The target is an aminopeptidase P family N-terminal domain-containing protein from an unclassified Mesorhizobium.

Target sequence: MANTQSSLAPGLPFSEAEYNRRWQAVLDRFQEFGVDAVISTFSRNHQYLTGHAASGSYARPYYLIIAPHVPRTNIVRLFDEWNVRTKSIPLKINTYHQFTEAGKVCAEVMRSLGLDRGRVGMELDLFGMTARDAMEL

Starting minibinder sequence: SLEVVREVMKVVREVSPNARLEEYVVVDDYIVFVLSGVDIEVEEFYARARKKLKKKGFDIWAKEDRGKVYLQVRAQ

Predicted structure:
Amino acid sequence: MANTQSSLAPGLPFSEAEYNRRWQAVLDRFQEFGVDAVISTFSRNHQYLTGHAASGSYARPYYLIIAPHVPRTNIVRLFDEWNVRTKSIPLKINTYHQFTEAGKVCAEVMRSLGLDRGRVGMELDLFGMTARDAMEL
Amino acid sequence: SLEVVREVMKVVREVSPNARLEEYVVVDDYIVFVLSGVDIEVEEFYARARKKLKKKGFDIWAKEDRGKVYLQVRAQ
Repeated sequence: MANTQSSLAPGLPFSEAEYNRRWQAVLDRFQEFGVDAVISTFSRNHQYLTGHAASGSYARPYYLIIAPHVPRTNIVRLFDEWNVRTKSIPLKINTYHQFTEAGKVCAEVMRSLGLDRGRVGMELDLFGMTARDAMEL
Repeated sequence: SLEVVREVMKVVREVSPNARLEEYVVVDDYIVFVLSGVDIEVEEFYARARKKLKKKGFDIWAKEDRGKVYLQVRAQ
């Protein structure tokens, strides 16, 4: 396996610049909401930010990590990894085997990114989030 | 399908004779084969398996994780 993330997949509907704009728009809201990172768990937001959402999986958590100064990073089930690699913008992909491990892997990844001491928001709050909700994470 | 599984495993054993299929799982448009006993580096396994499976109309990807090879196969 190559260790290099592939470039943009051929079927992505928007330019790299448009995905960069979308990511920056989210990051621009961080100070307003008092968060250091957002963990996005909704497939609609994954589609919006990366061009890909896992289909038909209710028991296969996908966490997209959004924070300044870190790579665009996700946590995904190992069996879904190939779709992410072939259908998304470039991401630093982290995998889990069983859905019961997903939270632990996410926590380990957040720690490795230096985000374990910060205020973390969820994406339901990203588009309508209050500062109080972000602080409770 | 079971026929795809048999065809793919024939190639797997040609490339890595001691490989054993522990399970397979259908994920959207591809099948994940969980293999133990792959005695060569995953990069070499991938290159050799891809050459053979591409001729049979399959696209593939392979990753090693926790001592097992996860071979992913889809029709192309």

All structures and binding outcomes here are computed predictions, and none has been measured in an experiment.

## Variant 1: D65S

D65S, in the binder's third strand, is predicted to be beneficial. The aspartate packs against target L78 and H97 and hydrogen-bonds to H97. Serine gives up the packing but keeps the hydrogen bond, which suggests that a small, uncharged polar group is enough here. This variant becomes the incumbent, the best design so far, on which the next mutations are made.

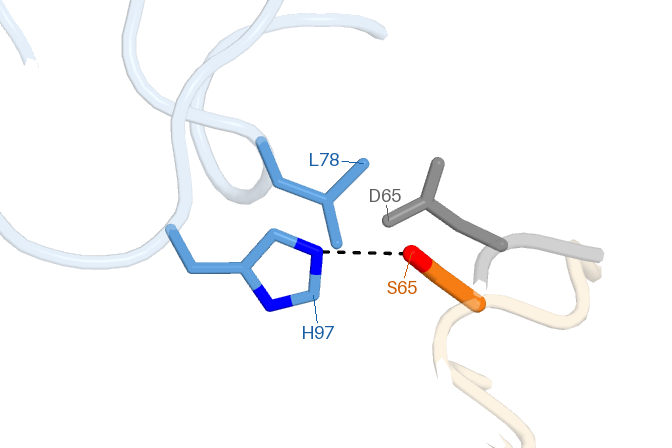
D65S beside target L78 and H97, with the old side chain gray, the new one orange and target residues blue. In every panel, a dashed line is a polar contact in that particular model; the text counts only contacts that most of the models share.

## Variant 2: D29M/S65R

With D29M/S65R, predicted affinity decreases sharply. In the incumbent, loop residue D29 forms a salt bridge with target K87, and S65 bonds to target H97. The variant cannot be placed reliably on the target, so its contacts are unknown. Losing the charge pair or crowding position 65 with arginine could each be responsible. Both mutations are discarded.

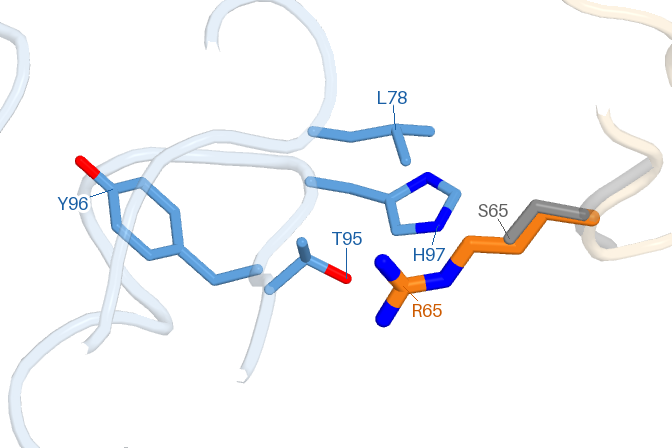
S65R near target L78, T95, Y96 and H97, with the variant overlaid on the earlier design's pose.

## Variant 3: Q72Y

The modelled interface improves greatly with Q72Y, in the fourth strand. Glutamine packs only against target W82, whereas tyrosine lies against both F79 and W82 and hydrogen-bonds to the backbone of target L78. Its ring probably suits these aromatic neighbors while holding the hydroxyl within reach of the main chain. Y72 joins S65 in the incumbent.

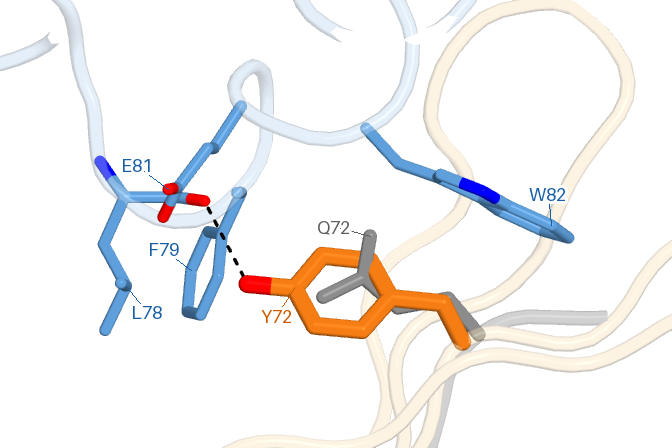
Q72Y among target L78, F79, E81 and W82.

## Variant 4: V27Q

V27Q, in the first strand, is expected to hurt. Valine packs against target F79 and D80. Glutamine keeps the F79 contact and finds a hydrogen bond to target R60, but leaves D80. The new bond apparently does not repay the loss of a compact, nonpolar side chain, so valine stays.

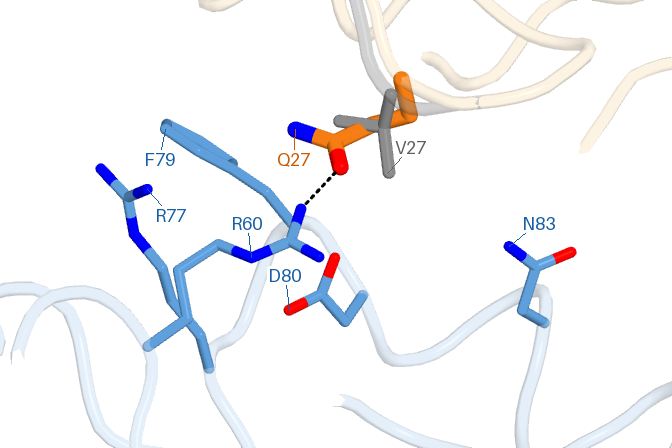
V27Q with target R60, R77, F79, D80 and N83.

## Variant 5: Y30D/V73F

Y30D/V73F ranks better than the incumbent. In the second strand, Y30 packs against target W82 and N83 and hydrogen-bonds to the backbone of F79. Aspartate still touches W82 but bonds to the backbone of N83 instead. Binder D29 also gains a hydrogen bond to N83, while binder W61 loses contact with target R85.

Position 73, in the fourth strand, only grazes target W82 with either side chain, so any effect there is probably indirect. Neither mutation can be credited separately, and both are carried forward.

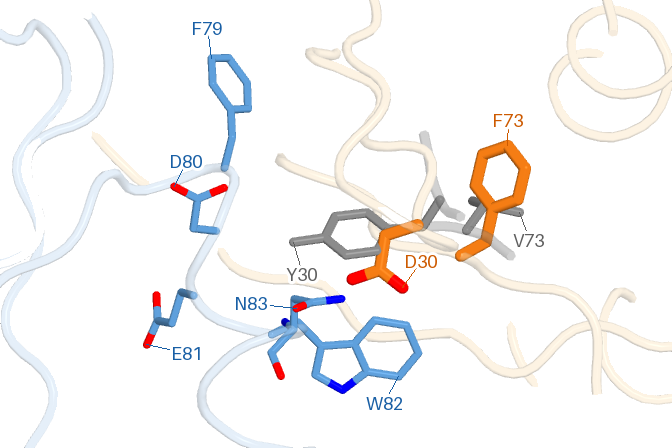
Y30D/V73F with target F79, D80, E81, W82 and N83.

## Variant 6: F73L

F73L is predicted to be deleterious. Leucine, like phenylalanine, hardly reaches target W82, but binder D29 and D30 lose their hydrogen bonds to target N83, while binder W61 regains target R85. Phenylalanine may help shape the binder so that the aspartates meet N83, and it is retained.

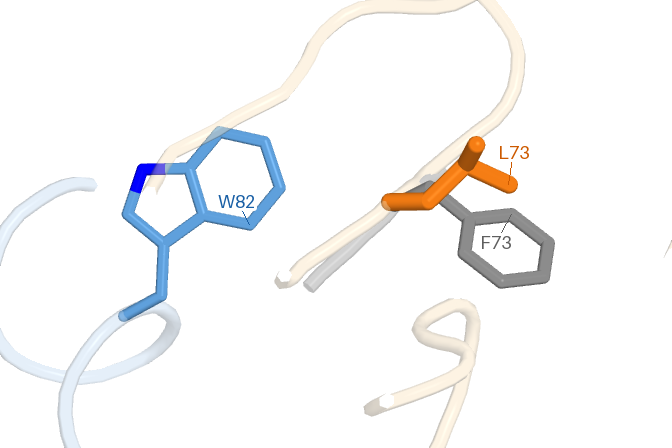
F73L near target W82.

## Variant 7: I60K

I60K, in the third strand, ranks far worse. Neither side chain makes much contact with target W82, and the changes appear elsewhere. Binder D29 and D30 lose their bonds to target N83, which binder D28 takes up, and D30 leaves W82. Binder K63 gains packing against target E81, while binder R74 approaches the like-charged target K87.

Since its neighbors D59 and W61 face the target, position 60 probably points into the binder, where a charge would be disruptive. The incumbent stands.

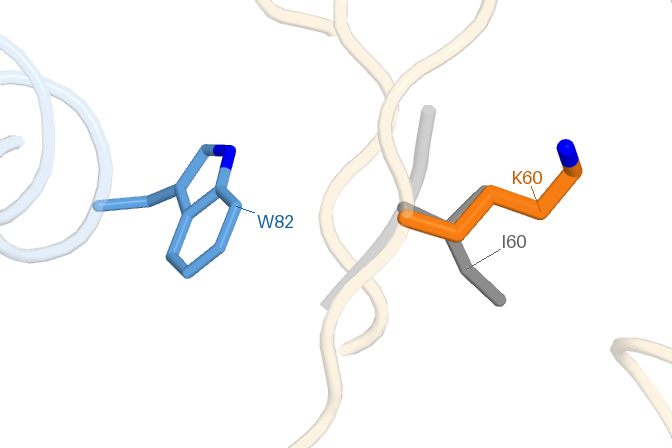
I60K near target W82.

## Variant 8: R74K

Predicted affinity decreases with R74K, although the charge is conserved. This fourth-strand arginine packs against target W82 and hydrogen-bonds to T86, whereas lysine keeps only the packing. Target N83 also exchanges its bond with binder D29 for one with the backbone of binder V27. Arginine's longer reach and broad guanidinium group seem to matter, and it stays.

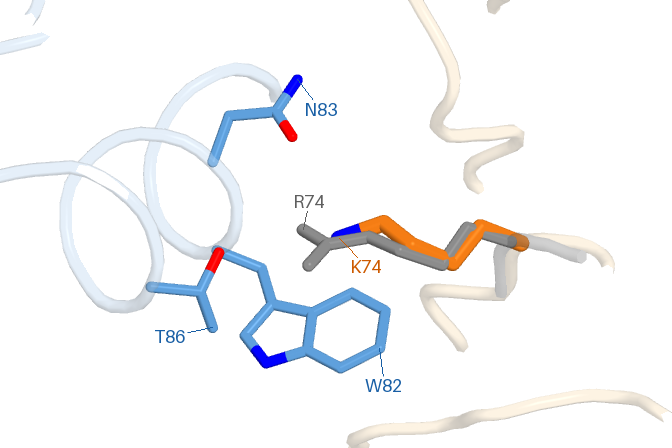
R74K with target W82, N83 and T86.

## Variant 9: D28E

D28E is predicted to be neutral. The loop aspartate only brushes target H52 and N83, while the longer glutamate packs against N83 and forms a salt bridge with target K87. An exposed charge pair may gain little over contact with water. The mutation is not adopted.

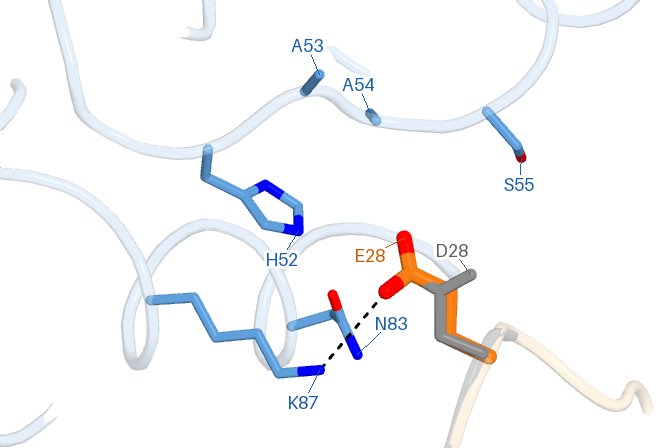
D28E with target H52, A53, A54, S55, N83 and K87.

## Variant 10: D28G/D29Q

The modelled interface deteriorates with D28G/D29Q. Neither new loop residue holds a lasting contact with the target. D28 had little to lose, but D29's hydrogen bond to target N83 and salt bridge to K87 disappear, as does binder D30's bond to the N83 backbone. Removing the charge at 29 is a plausible cause, though glycine could also loosen the loop. Both aspartates remain.

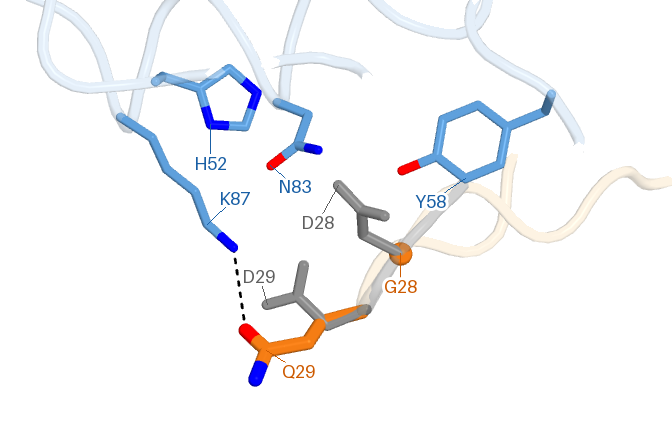
D28G/D29Q with target H52, Y58, N83 and K87.

## Variant 11: I60A

I60A ranks about level with the incumbent, which is kept. Alanine, like isoleucine, is scarcely in contact with target W82. Because a smaller nonpolar residue is tolerated, the earlier penalty for lysine more likely reflects its charge or length than the loss of isoleucine.

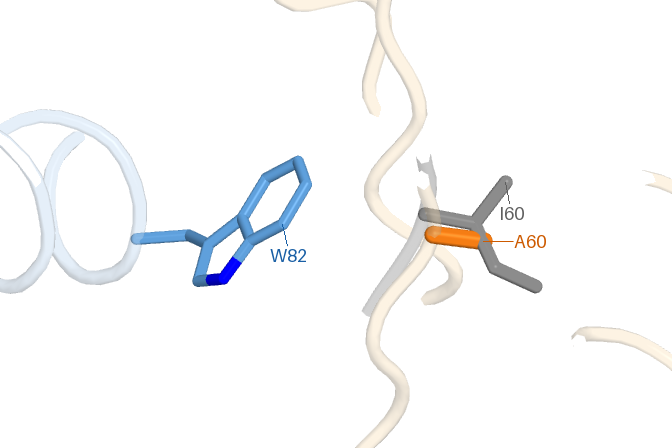
I60A near target W82.

## Variant 12: Y70I

Predicted affinity is essentially unchanged by Y70I, in the fourth strand. Tyrosine packs against target L78 and F79, and isoleucine against L78 alone. Nonpolar contact with L78 may be sufficient, since several other binder residues cover F79. With no gain, Y70 stays.

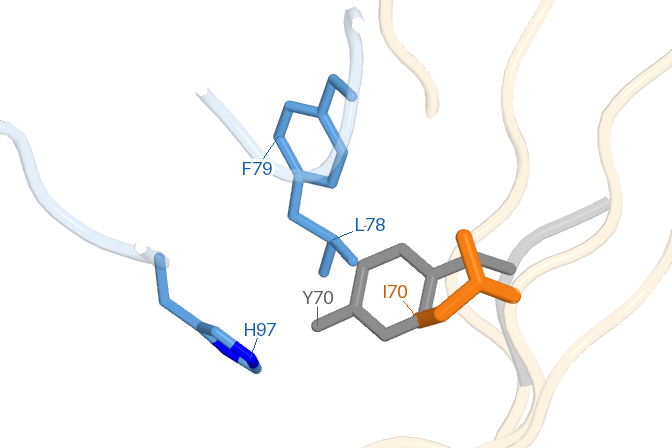
Y70I with target L78, F79 and H97.

## Variant 13: D28Y

D28Y is expected to make little difference. Where aspartate has only glancing contacts, tyrosine packs against target A54 and N83 and hydrogen-bonds to the backbone of A53 and A54. Binder D30 gains a further bond to N83. These additions do not explain the flat outcome, a reminder that more contacts need not mean a better design. The incumbent is unchanged.

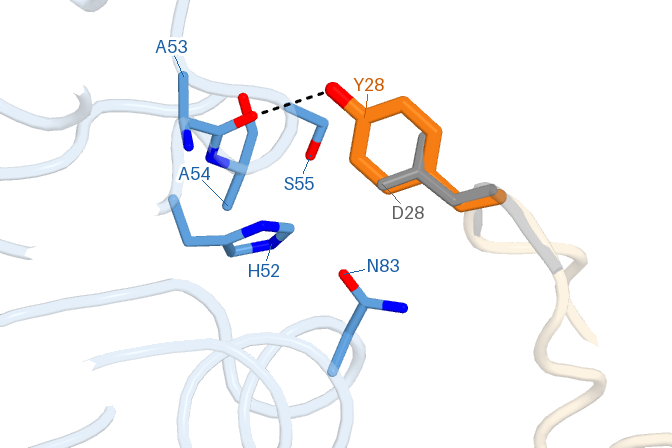
D28Y with target H52, A53, A54, S55 and N83.

## Variant 14: Y72I

Y72I is predicted to be strongly deleterious. Isoleucine still touches target W82, but loses tyrosine's packing against F79 and its bond to the L78 backbone. Other contacts go too: binder V27 with target D80, binder D29 with target N83, and binder D30 with target W82. Both glutamine and isoleucine fall well short here, suggesting that tyrosine's ring and hydroxyl supply something that polarity or hydrophobicity alone cannot. Y72 is retained.

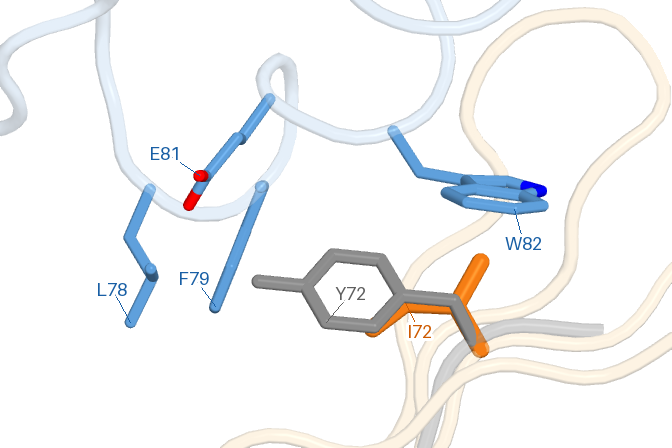
Y72I among target L78, F79, E81 and W82.

## Variant 15: R66E/R74Y

R66E/R74Y is expected to hurt considerably. Loop residue R66 packs against and hydrogen-bonds to target H97, and forms a salt bridge with target E101. Glutamate keeps only the packing and may be repelled by E101. Tyrosine at 74 stays against target W82 but lacks arginine's bond to T86. Target N83 also trades its bonds with binder D29 and D30 for one with D28. Either mutation could drive the decline, and neither is kept.

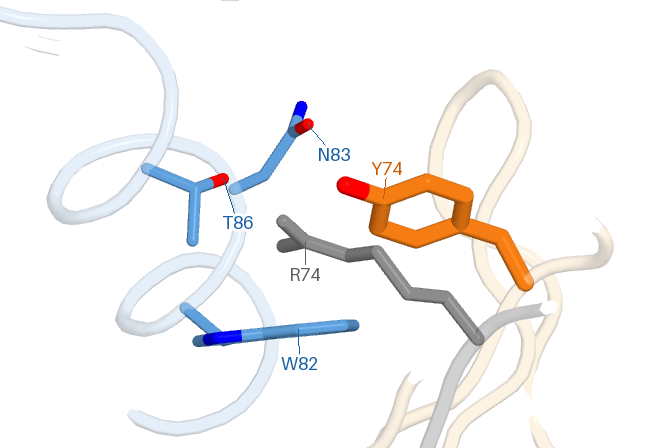
R74Y with target W82, N83 and T86.

## Variant 16: Y72R/R74L

With Y72R/R74L, predicted affinity falls steeply. No dependable binding mode emerges, so the new contacts cannot be described. The pair removes the tyrosine that engages target L78, F79 and W82 and the arginine that engages W82 and T86. Single mutations at each position have already ranked worse, so both may contribute. The incumbent stands.

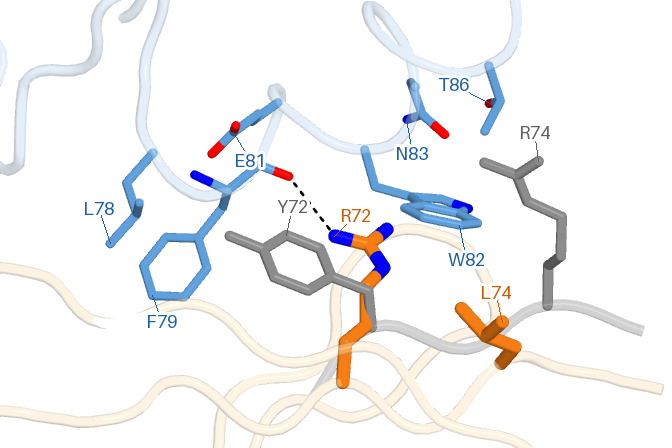
Y72R/R74L with target L78, F79, E81, W82, N83 and T86.

## Variant 17: D28T

D28T leaves the ranking about where it was and is set aside. Threonine replaces aspartate's faint contacts with a hydrogen bond to target N83. Acidic, aromatic and small polar residues now all fare similarly here, suggesting a permissive spot at the rim of the interface.

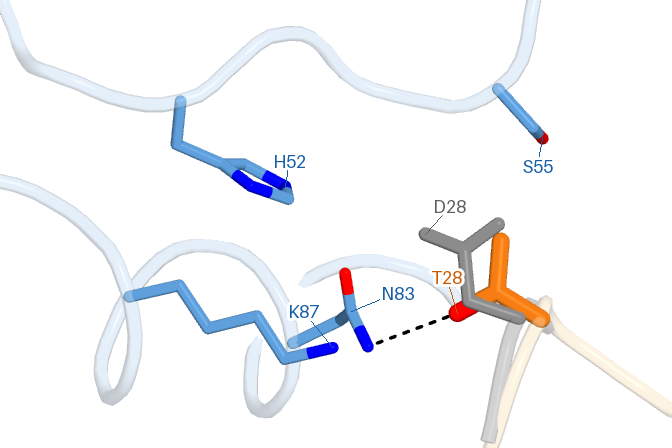
D28T with target H52, S55, N83 and K87.

## Variant 18: F73Y

F73Y ranks worse, though it adds only a hydroxyl. Phenylalanine's marginal contact with target W82 fades. Binder D30 also leaves W82, and both D29 and D30 lose their bonds to target N83, which instead bonds to the backbone of binder V27. Leucine broke the same aspartate bonds, so both shape and nonpolar character may matter at 73. Phenylalanine stays.

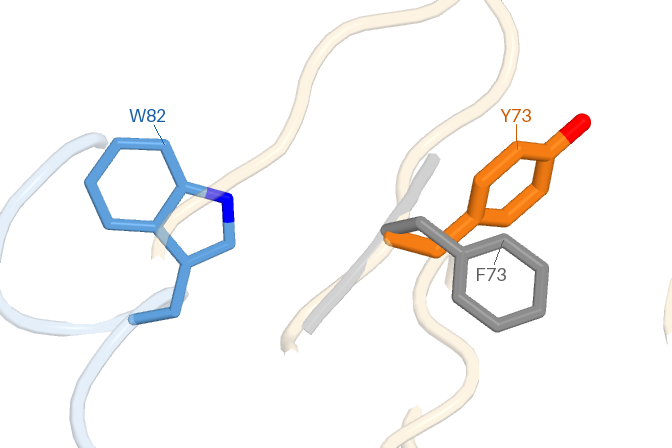
F73Y near target W82.

## Variant 19: D30Y/Y72W

For D30Y/Y72W, the modelled interface deteriorates. The restored Y30 packs against target W82 and N83 and bonds to the F79 backbone instead of that of N83. Tryptophan at 72 packs against target L78 and W82 rather than F79 and W82, and its backbone partner shifts from L78 to F79.

Binder V27 loses target F79 and D80, binder D28 replaces D29 at target N83, binder W61 regains target R85, and binder R74 nears the positive target K87. The larger rings may crowd each other, but their effects cannot be separated. Both mutations are dropped.

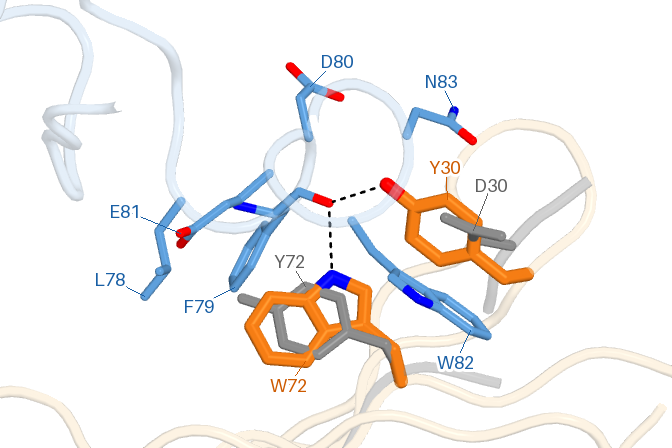
D30Y/Y72W with target L78, F79, D80, E81, W82 and N83.

## What the predictions favor

The best design overall is variant 5, which carries Y30D/D65S/Q72Y/V73F. It ranks far better than the starting design, and its interface is predicted with confidence.

Final sequence: SLEVVREVMKVVREVSPNARLEEYVVVDDDIVFVLSGVDIEVEEFYARARKKLKKKGFDIWAKESRGKVYLYFRAQ

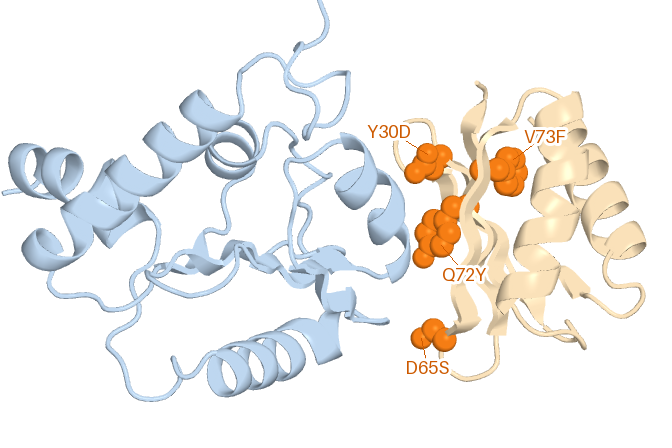
The final complex, with the target pale blue, the binder pale orange and side chains that differ from the start as orange spheres.

The predictions favor a binder sheet that covers the target's helical L78, F79 and W82. Binder Y72 is central, with a ring against F79 and W82 and a hydrogen bond to the L78 backbone. Binder V25, V27, V32 and V34 give F79 a nonpolar surface, though only V27 was varied. Binder D59 and W61, also untested, lie against W82, and either tyrosine or isoleucine at binder position 70 serves L78.

Around this patch, the favored design matches the target's polar groups. Binder D29 and D30 engage target N83, with D29 also pairing with K87. Binder R74 reaches target T86, binder S65 bonds to target H97, and binder K63 and R66 complement target E81 and E101. Of these, only S65 and R74 are supported by single mutations.

Away from the main contacts, the predictions favor phenylalanine at binder position 73 and a nonpolar residue at 60, while extra contacts from 28 bring no gain. They argue against replacing Y72, putting glutamine at 27, lysine at 60 or 74, or leucine or tyrosine at 73 and, less certainly, against removing the charges at 29 and 66.